# Fitting a minibinder to a cyanobacterial acetyltransferase

The target is a GCN5-related N-acetyltransferase from Cyanobacteriota, possibly one domain of a larger protein. The site spans helices, loops and strands, mixing aromatic side chains with polar groups and exposed backbone.

Target sequence: MTEWLEGYRLDRGSGGTKERDRLLDFMQQTYAELFPGGEFSYLENAIARFFSPETPLWWVQKSDETHWNPVAGLWLGSAIDQGTGARQAHILLLYVMPDHRRKGIGEALVRYAETWAKSRGDRQIGLQVFETNLPALGLYRTLGYETQSRWMTKSIDPAE

Starting 64-residue minibinder: MNYIFEKEFKVNGKKYILRVDEEGYASVTDENGEEIEDIFPKDQKFSKEMIPLIWYLVQFYLMQ

Structure prediction before any mutation:
Amino acid sequence: MTEWLEGYRLDRGSGGTKERDRLLDFMQQTYAELFPGGEFSYLENAIARFFSPETPLWWVQKSDETHWNPVAGLWLGSAIDQGTGARQAHILLLYVMPDHRRKGIGEALVRYAETWAKSRGDRQIGLQVFETNLPALGLYRTLGYETQSRWMTKSIDPAE
Amino acid sequence: MNYIFEKEFKVNGKKYILRVDEEGYASVTDENGEEIEDIFPKDQKFSKEMIPLIWYLVQFYLMQ
């Protein structure tokens, strides 16, 4: 099926250099939106180090697009549920370009990730989302995701 | 040595500790205290905001 969502198609990535460059771009856009003025130079190295056939990519394009020009991406991997020790699926990145948001792409990508997780026998899918990412929090809550834990910090002065 | 992050985790039944120091350098040690080499690029520093990402990437790396 070439049309996964009306007006869009979902394609499995091959993981080539052009795709890894686009993944880097999407990750940088994600973090820049969340942390304006932040430094994210490590992202290129993280992709180079950790990307593998076991962390597959999917790309969303408009159905009428004739050249490779993704407007959204999904990068999946695995993690260990620290409470049970079981492998679970993990959403490493879900990014939708601003002009294509609020068209159902995000929900469709999450549901696809859930199908992928189930197809390989996982009983859980997880992700990490910053508290300031209100649109993503809303999406995941609507789709039935529950907070498993909280990553909490407090700024303190150095000891004298 | 002061750490901005230190957390124990398990992969395939083995214990590890991920640490990030005040300068942003990360390390992973196994249950014998021996560092797992080559997980992170040489001289790579991580900001606090990126620690949750590397937490999951390290787990995946060790699952291989």

The binder meets the site mainly through a helix, the loop before it and its first strand. Every structure here is computed, and every verdict on binding is a prediction from the modelled interface, not a measurement. Each mutant is built on, and compared with, the current lead, meaning the best design so far.

## The helix and its neighbors

What happens when the binder takes Phe9→Arg, Ile39→Met, Glu49→Arg and Leu57→Arg?

Result: The mutant comes out behind in the prediction. It has no reliable pose, so only the old contacts can guide us. Binder Leu57 rests on target Phe50 and Leu92, and burying a charge there is probably costly, though any of the swaps could contribute.

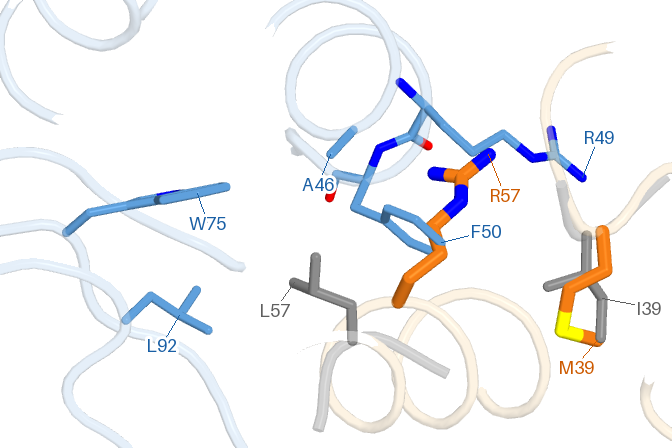
Binder Leu57→Arg and Ile39→Met, overlaid on the starting pose near target Arg49, Phe50, Trp75 and Leu92, with old side chains gray, new ones orange and target residues blue. Each close-up shows one of several predicted models, with close polar atoms joined by dashes; the text goes by what most predictions agree on, which may be fewer bonds.

How does the binder fare with Lys10→Leu, Gln44→Ala, Leu53→Val and Phe60→Tyr?

Result: Predicted affinity falls, and the pose is again uncertain. Alanine cannot make the side-chain hydrogen bond that binder Gln44 can offer target Asn45, while tyrosine enlarges a ring already touching target Glu54, Thr55 and Ser78. Either might matter.

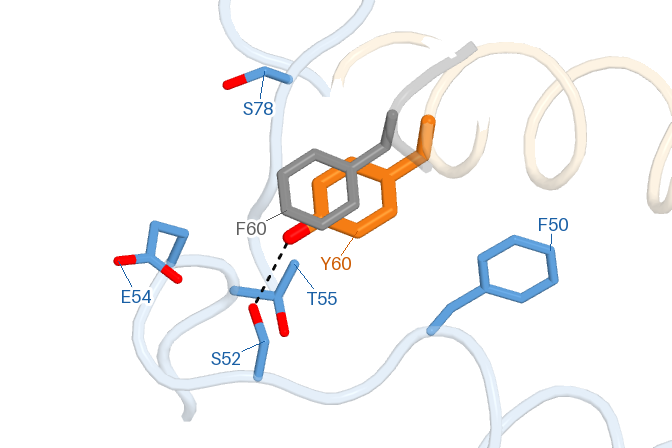
Binder Phe60→Tyr beside target Glu54, Thr55 and Ser78.

And if Phe60→Tyr comes with Asp38→Glu, Tyr56→Ser and Gln59→Asn?

Result: This mutant also comes out behind in the prediction. The model cannot place it with confidence. Serine removes the ring lying against target Ala79, His90 and Gln128, and asparagine may be too short to reach the backbone of target Ile80 as binder Gln59 does.

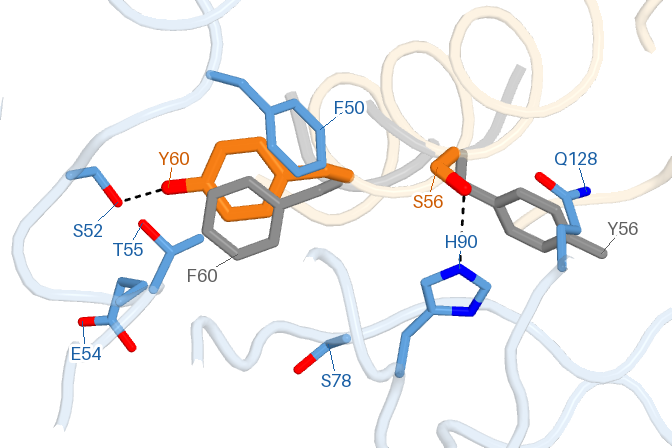
Binder Phe60→Tyr and Tyr56→Ser near target Thr55, Ser78, His90 and Gln128.

What do Lys10→Ile and Met50→Ile do together?

Result: Predicted affinity stays about level, and the starting design remains the current lead. Binder position 10 bonds to target Gln82 through its backbone, which isoleucine preserves. Binder position 50 keeps target Tyr31 and Tyr42 and trades target Phe40 for Leu43, apparently an even exchange of oily contacts.

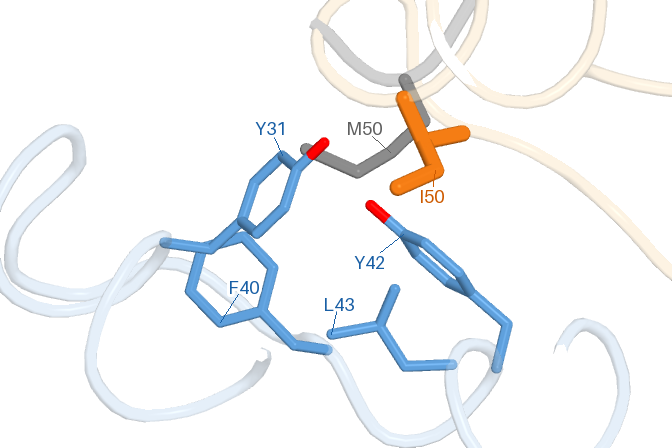
Binder Met50→Ile among target Tyr31, Phe40, Tyr42 and Leu43.

## The two ends of the helix

What follows from Glu49→Phe, Phe60→Ser and Met63→Leu?

Result: Predicted affinity rises sharply, and this mutant becomes the current lead. Binder Glu49 touches only target Phe35, whereas phenylalanine also reaches target Phe40 and Phe130, replacing a charge with a ring among rings. Binder Ser60 gives up the old ring's packing but hydrogen-bonds to the backbone of target Ser78, including a backbone-to-backbone bond. Binder Leu63 keeps target Ser78, Ala79 and Ile80 while losing Arg87.

Elsewhere, binder Ile39 and Phe40 gain target Phe50, and binder Leu57 gains target Trp75, although binder Tyr61 loses target Arg49. The helix may be seating differently, and no single swap can claim the gain.

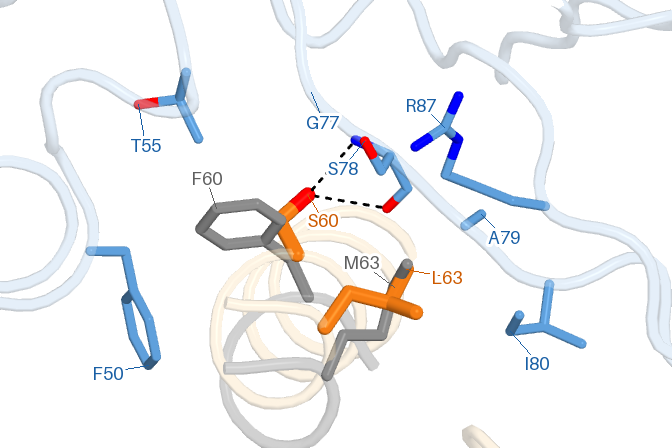
Binder Met63→Leu and Phe60→Ser beside target Ser78, Ala79, Ile80 and Arg87.

Does the prediction move with Pro41→Ala and Tyr61→Phe?

Result: The mutant comes out about even, so neither swap is kept. Binder position 41 still touches target Asn45, and position 61 still meets target Phe50. The tyrosine hydroxyl has no target partner in this lead, which may explain why it is not missed.

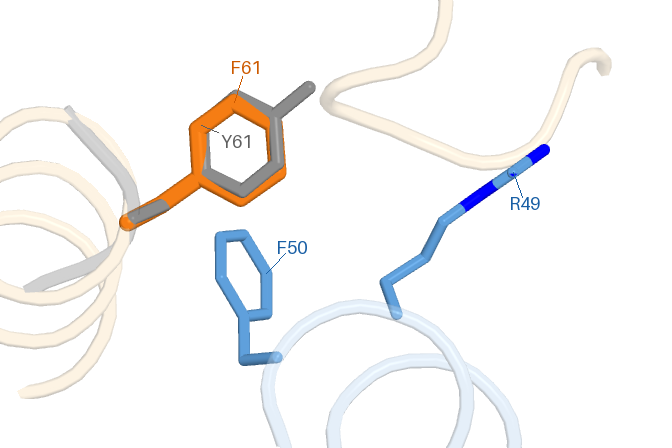
Binder Tyr61→Phe beside target Arg49 and Phe50.

What if Met50→Ile is paired with Pro52→Met?

Result: The pair comes out ahead in the prediction and joins the current lead. Binder position 50 keeps target Tyr31 and Tyr42, position 52 keeps target Gln128 and Trp151, and binder Tyr61 regains its hydrogen bond and packing with target Arg49. Flexible methionine may fit the tryptophan better than proline, but the swapped residues' unchanged partners leave the cause open.

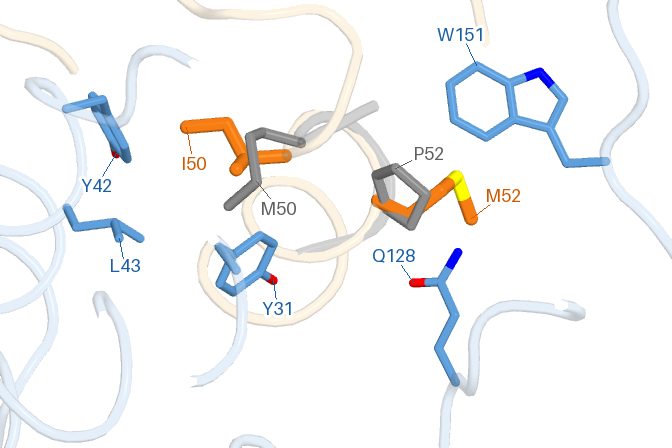
Binder Met50→Ile and Pro52→Met near target Tyr31, Tyr42, Gln128 and Trp151.

## The middle of the helix and the loop

Where do Ile39→Leu and Tyr56→Arg take the design?

Result: Predicted affinity falls. Binder position 39 keeps its contacts with target Arg49 and Phe50. Binder Arg56 still meets target His90 but loses Ala79, suggesting that a flexible, charged chain fills this space less well than tyrosine.

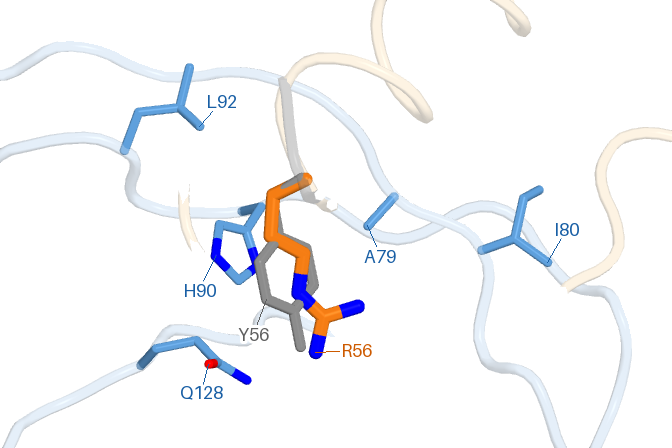
Binder Tyr56→Arg near target Ala79, His90 and Gln128.

What about Asp38→Glu with Tyr56→Gln?

Result: In the prediction, this mutant comes out behind. Binder position 38 retains its backbone bond to target Arg49. Binder Gln56 gains a hydrogen bond to target His90 and touches Gln128, but it too loses Ala79. A new polar bond need not repay lost packing, since the groups involved must first give up water.

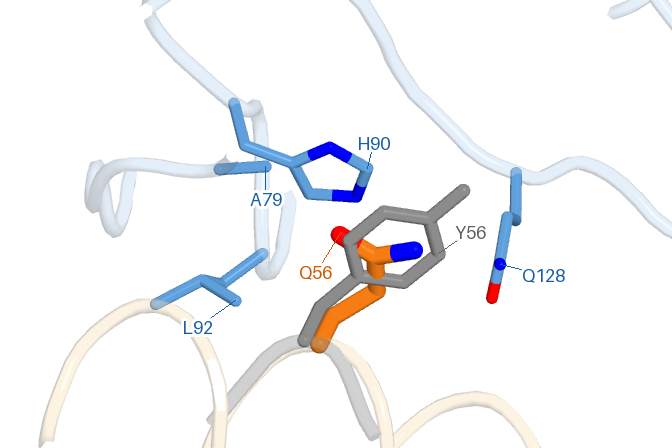
Binder Tyr56→Gln near target Ala79, His90 and Gln128.

How do Lys10→Ile, Ile39→Leu, Phe46→Tyr and Ile54→Leu work as a set?

Result: Predicted affinity rises, and all four enter the current lead. Binder Ile10 keeps the backbone bond to target Gln82, and binder Tyr46 stays on target Tyr42. Binder Leu39 holds target Phe50 but drops its bond to Arg49, while position 54 loses its faint touch on target Ala46.

The new contacts lie elsewhere: binder Ser47 meets target Tyr42, and binder Leu53 meets target Leu92. The benefit may therefore be indirect. Leu39 being tolerated here also makes Arg56 the likelier cause of that earlier loss.

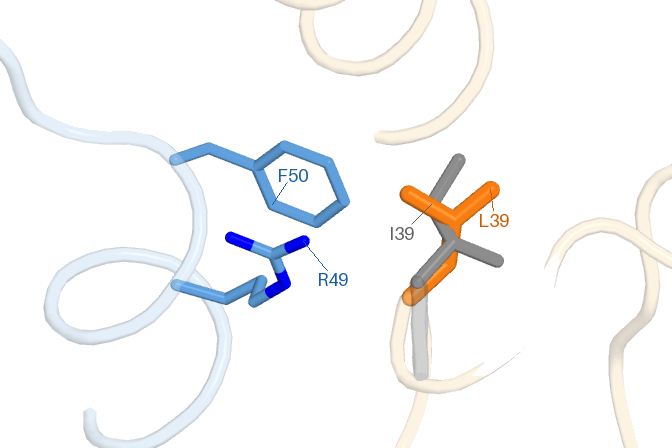
Binder Ile39→Leu beside target Arg49 and Phe50.

What comes of three tyrosines, Phe49→Tyr, Ile50→Tyr and Leu57→Tyr?

Result: The mutant comes out far behind in the prediction. Binder Tyr49 adds target Phe130, Tyr50 keeps the same partners, and Tyr57 adds target Met27 and Ala46. Yet the contacts just gained by binder Ser47 and Leu53 disappear. Extra bulk and hydroxyls may strain an oily interface, so touching more residues need not mean fitting better.

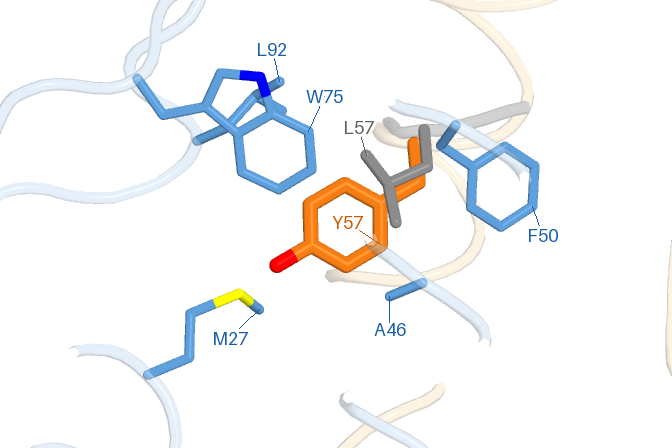
Binder Leu57→Tyr among target Met27, Ala46, Phe50, Trp75 and Leu92.

How does the interface respond to Tyr56→Trp and Leu57→Ile?

Result: Predicted affinity falls steeply. Binder Trp56 keeps target Ala79 and His90, but Ile57 loses target Leu92, as does binder Leu53. Binder Val11 also leaves target Ile80. The larger ring, isoleucine's branch near the backbone, or both may spoil the fit.

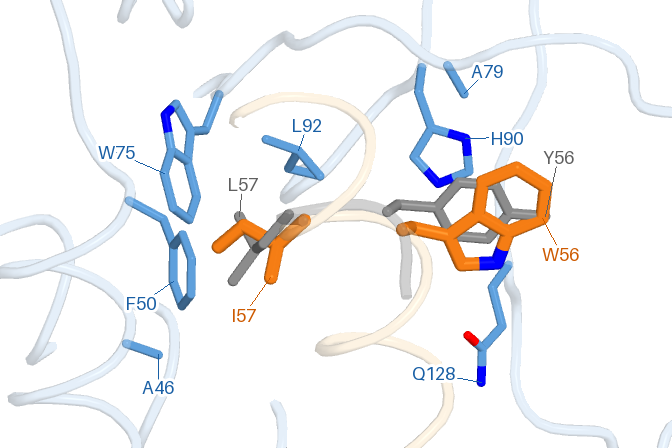
Binder Tyr56→Trp and Leu57→Ile near target Phe50, Trp75, His90 and Leu92.

## Around the aromatic patches and the rim

What is the effect of Asp38→Leu, Phe49→Ala, Ile50→Glu and Met52→Pro?

Result: There is a large fall in predicted affinity. Binder positions 38 and 52 keep their partners, but Ala49 loses target Phe35 and only grazes Phe130. Binder Glu50 keeps target Tyr42 while losing Tyr31 and Leu43. Removing a ring and adding a charge plausibly undoes the packing in this aromatic patch.

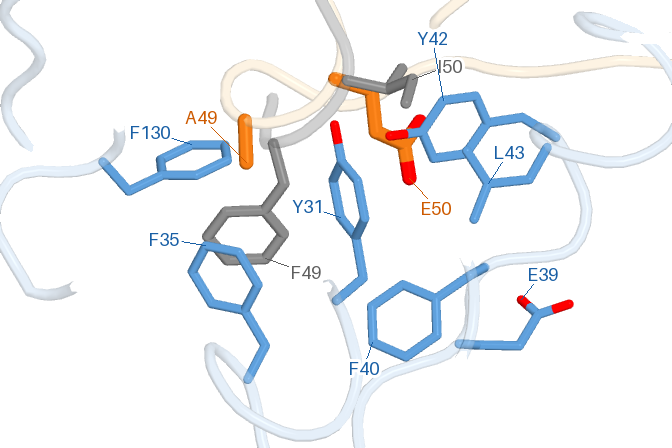
Binder Ile50→Glu and Phe49→Ala near target Tyr31, Phe35, Tyr42, Leu43 and Phe130.

Where does a mutant with Phe9→Tyr and Tyr61→Trp land?

Result: It comes out behind in the prediction. Binder position 9 only brushes target Gln82 either way. Binder Trp61 still lies against target Arg49 and Phe50 but loses the hydrogen bond to Arg49. Since phenylalanine was tolerated earlier, when that bond was absent, bulk may matter as well as the missing hydroxyl.

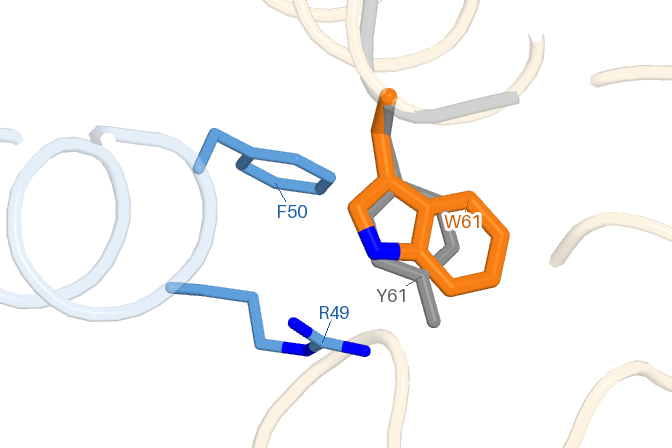
Binder Tyr61→Trp beside target Arg49 and Phe50.

What happens with Leu39→Trp and Tyr56→Ser?

Result: Predicted affinity falls a long way. Binder Trp39 leaves target Phe50 for Arg49, and binder Tyr61 loses its bond to that arginine. Binder Ser56 hydrogen-bonds to target His90 and Gln128 but no longer covers Ala79. Once more, polar bonds seem a poor trade for packing, though both swaps may share the cost.

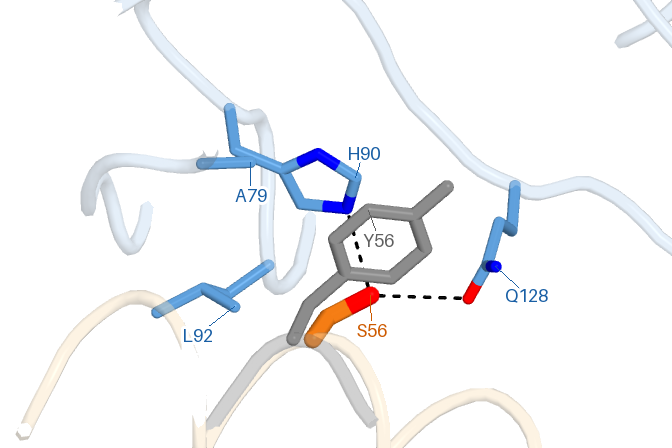
Binder Tyr56→Ser near target Ala79, His90 and Gln128.

How do Val11→Met and Gln59→Ile play out?

Result: The prediction puts this mutant far behind. No dependable pose emerges, but both original residues engage target Ile80: binder Val11 by packing, and binder Gln59 by a hydrogen bond to its backbone. Isoleucine's side chain cannot make that bond, and methionine may crowd the spot.

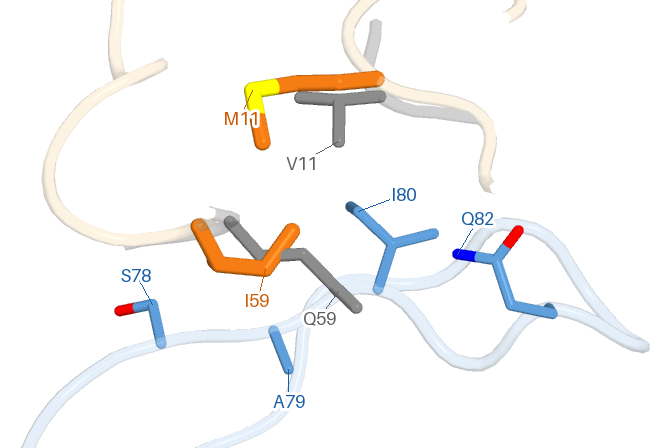
Binder Gln59→Ile and Val11→Met, overlaid on the current lead's pose near target Ala79, Ile80 and Gln82.

What do Ser47→Pro and Trp55→Tyr bring?

Result: The mutant comes out ahead in the prediction and becomes the current lead. Binder Pro47 gives up serine's hydrogen bond to target Tyr42 but still rests against it. Binder Tyr55 just skims target Gln82, where tryptophan had no lasting contact. Nearby, binder Lys48 gains target Trp151 and Thr153, and binder Phe49 gains target Tyr31. Proline may stiffen the entry to the helix, though the two swaps are not tested apart.

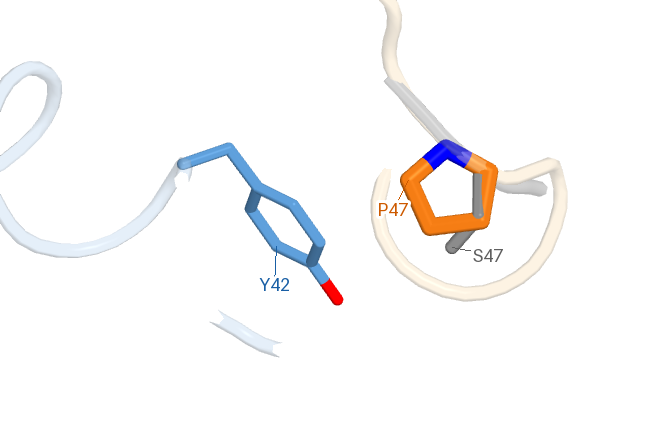
Binder Ser47→Pro beside target Tyr42.

## What the target wants

That mutant is the best overall, far ahead of the start in predicted affinity and with a confidently modelled interface.

Final sequence: MNYIFEKEFIVNGKKYILRVDEEGYASVTDENGEEIEDLFPKDQKYPKFIIMLLYYLVQSYLLQ

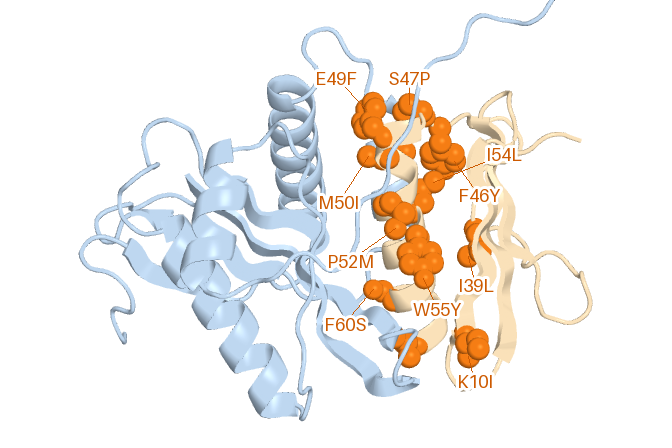
The final complex, with the target pale blue, the binder pale orange and side chains that differ from the start shown as orange spheres.

Because the swaps come in groups, preferences at single positions are inferences. The predictions favor a nonpolar start to the helix: binder Phe49 among target Tyr31, Phe35, Phe40 and Phe130, binder Ile50 on target Tyr31 and Tyr42, and binder Met52 against target Trp151, with Pro47 leading in.

Mid-helix, they favor binder Tyr56 over target Ala79 and His90, and binder Leu57 among target Phe50, Trp75 and Leu92. Every mutant that replaces either one comes out behind. Binder Leu39 adds a medium-sized oily side chain against target Phe50.

Toward the helix's end, they favor polar groups that meet exposed backbone, with binder Gln59 bonding to target Ile80 and small binder Ser60 to target Ser78. Binder Val11 and Leu63 pack on target Ile80, and binder Tyr61 sits against target Arg49 and Phe50.

The predictions argue against charges in the oily patches, oversized rings at binder positions 39, 56, 57 and 61, and trading well-fitted packing at position 56 for extra hydrogen bonds.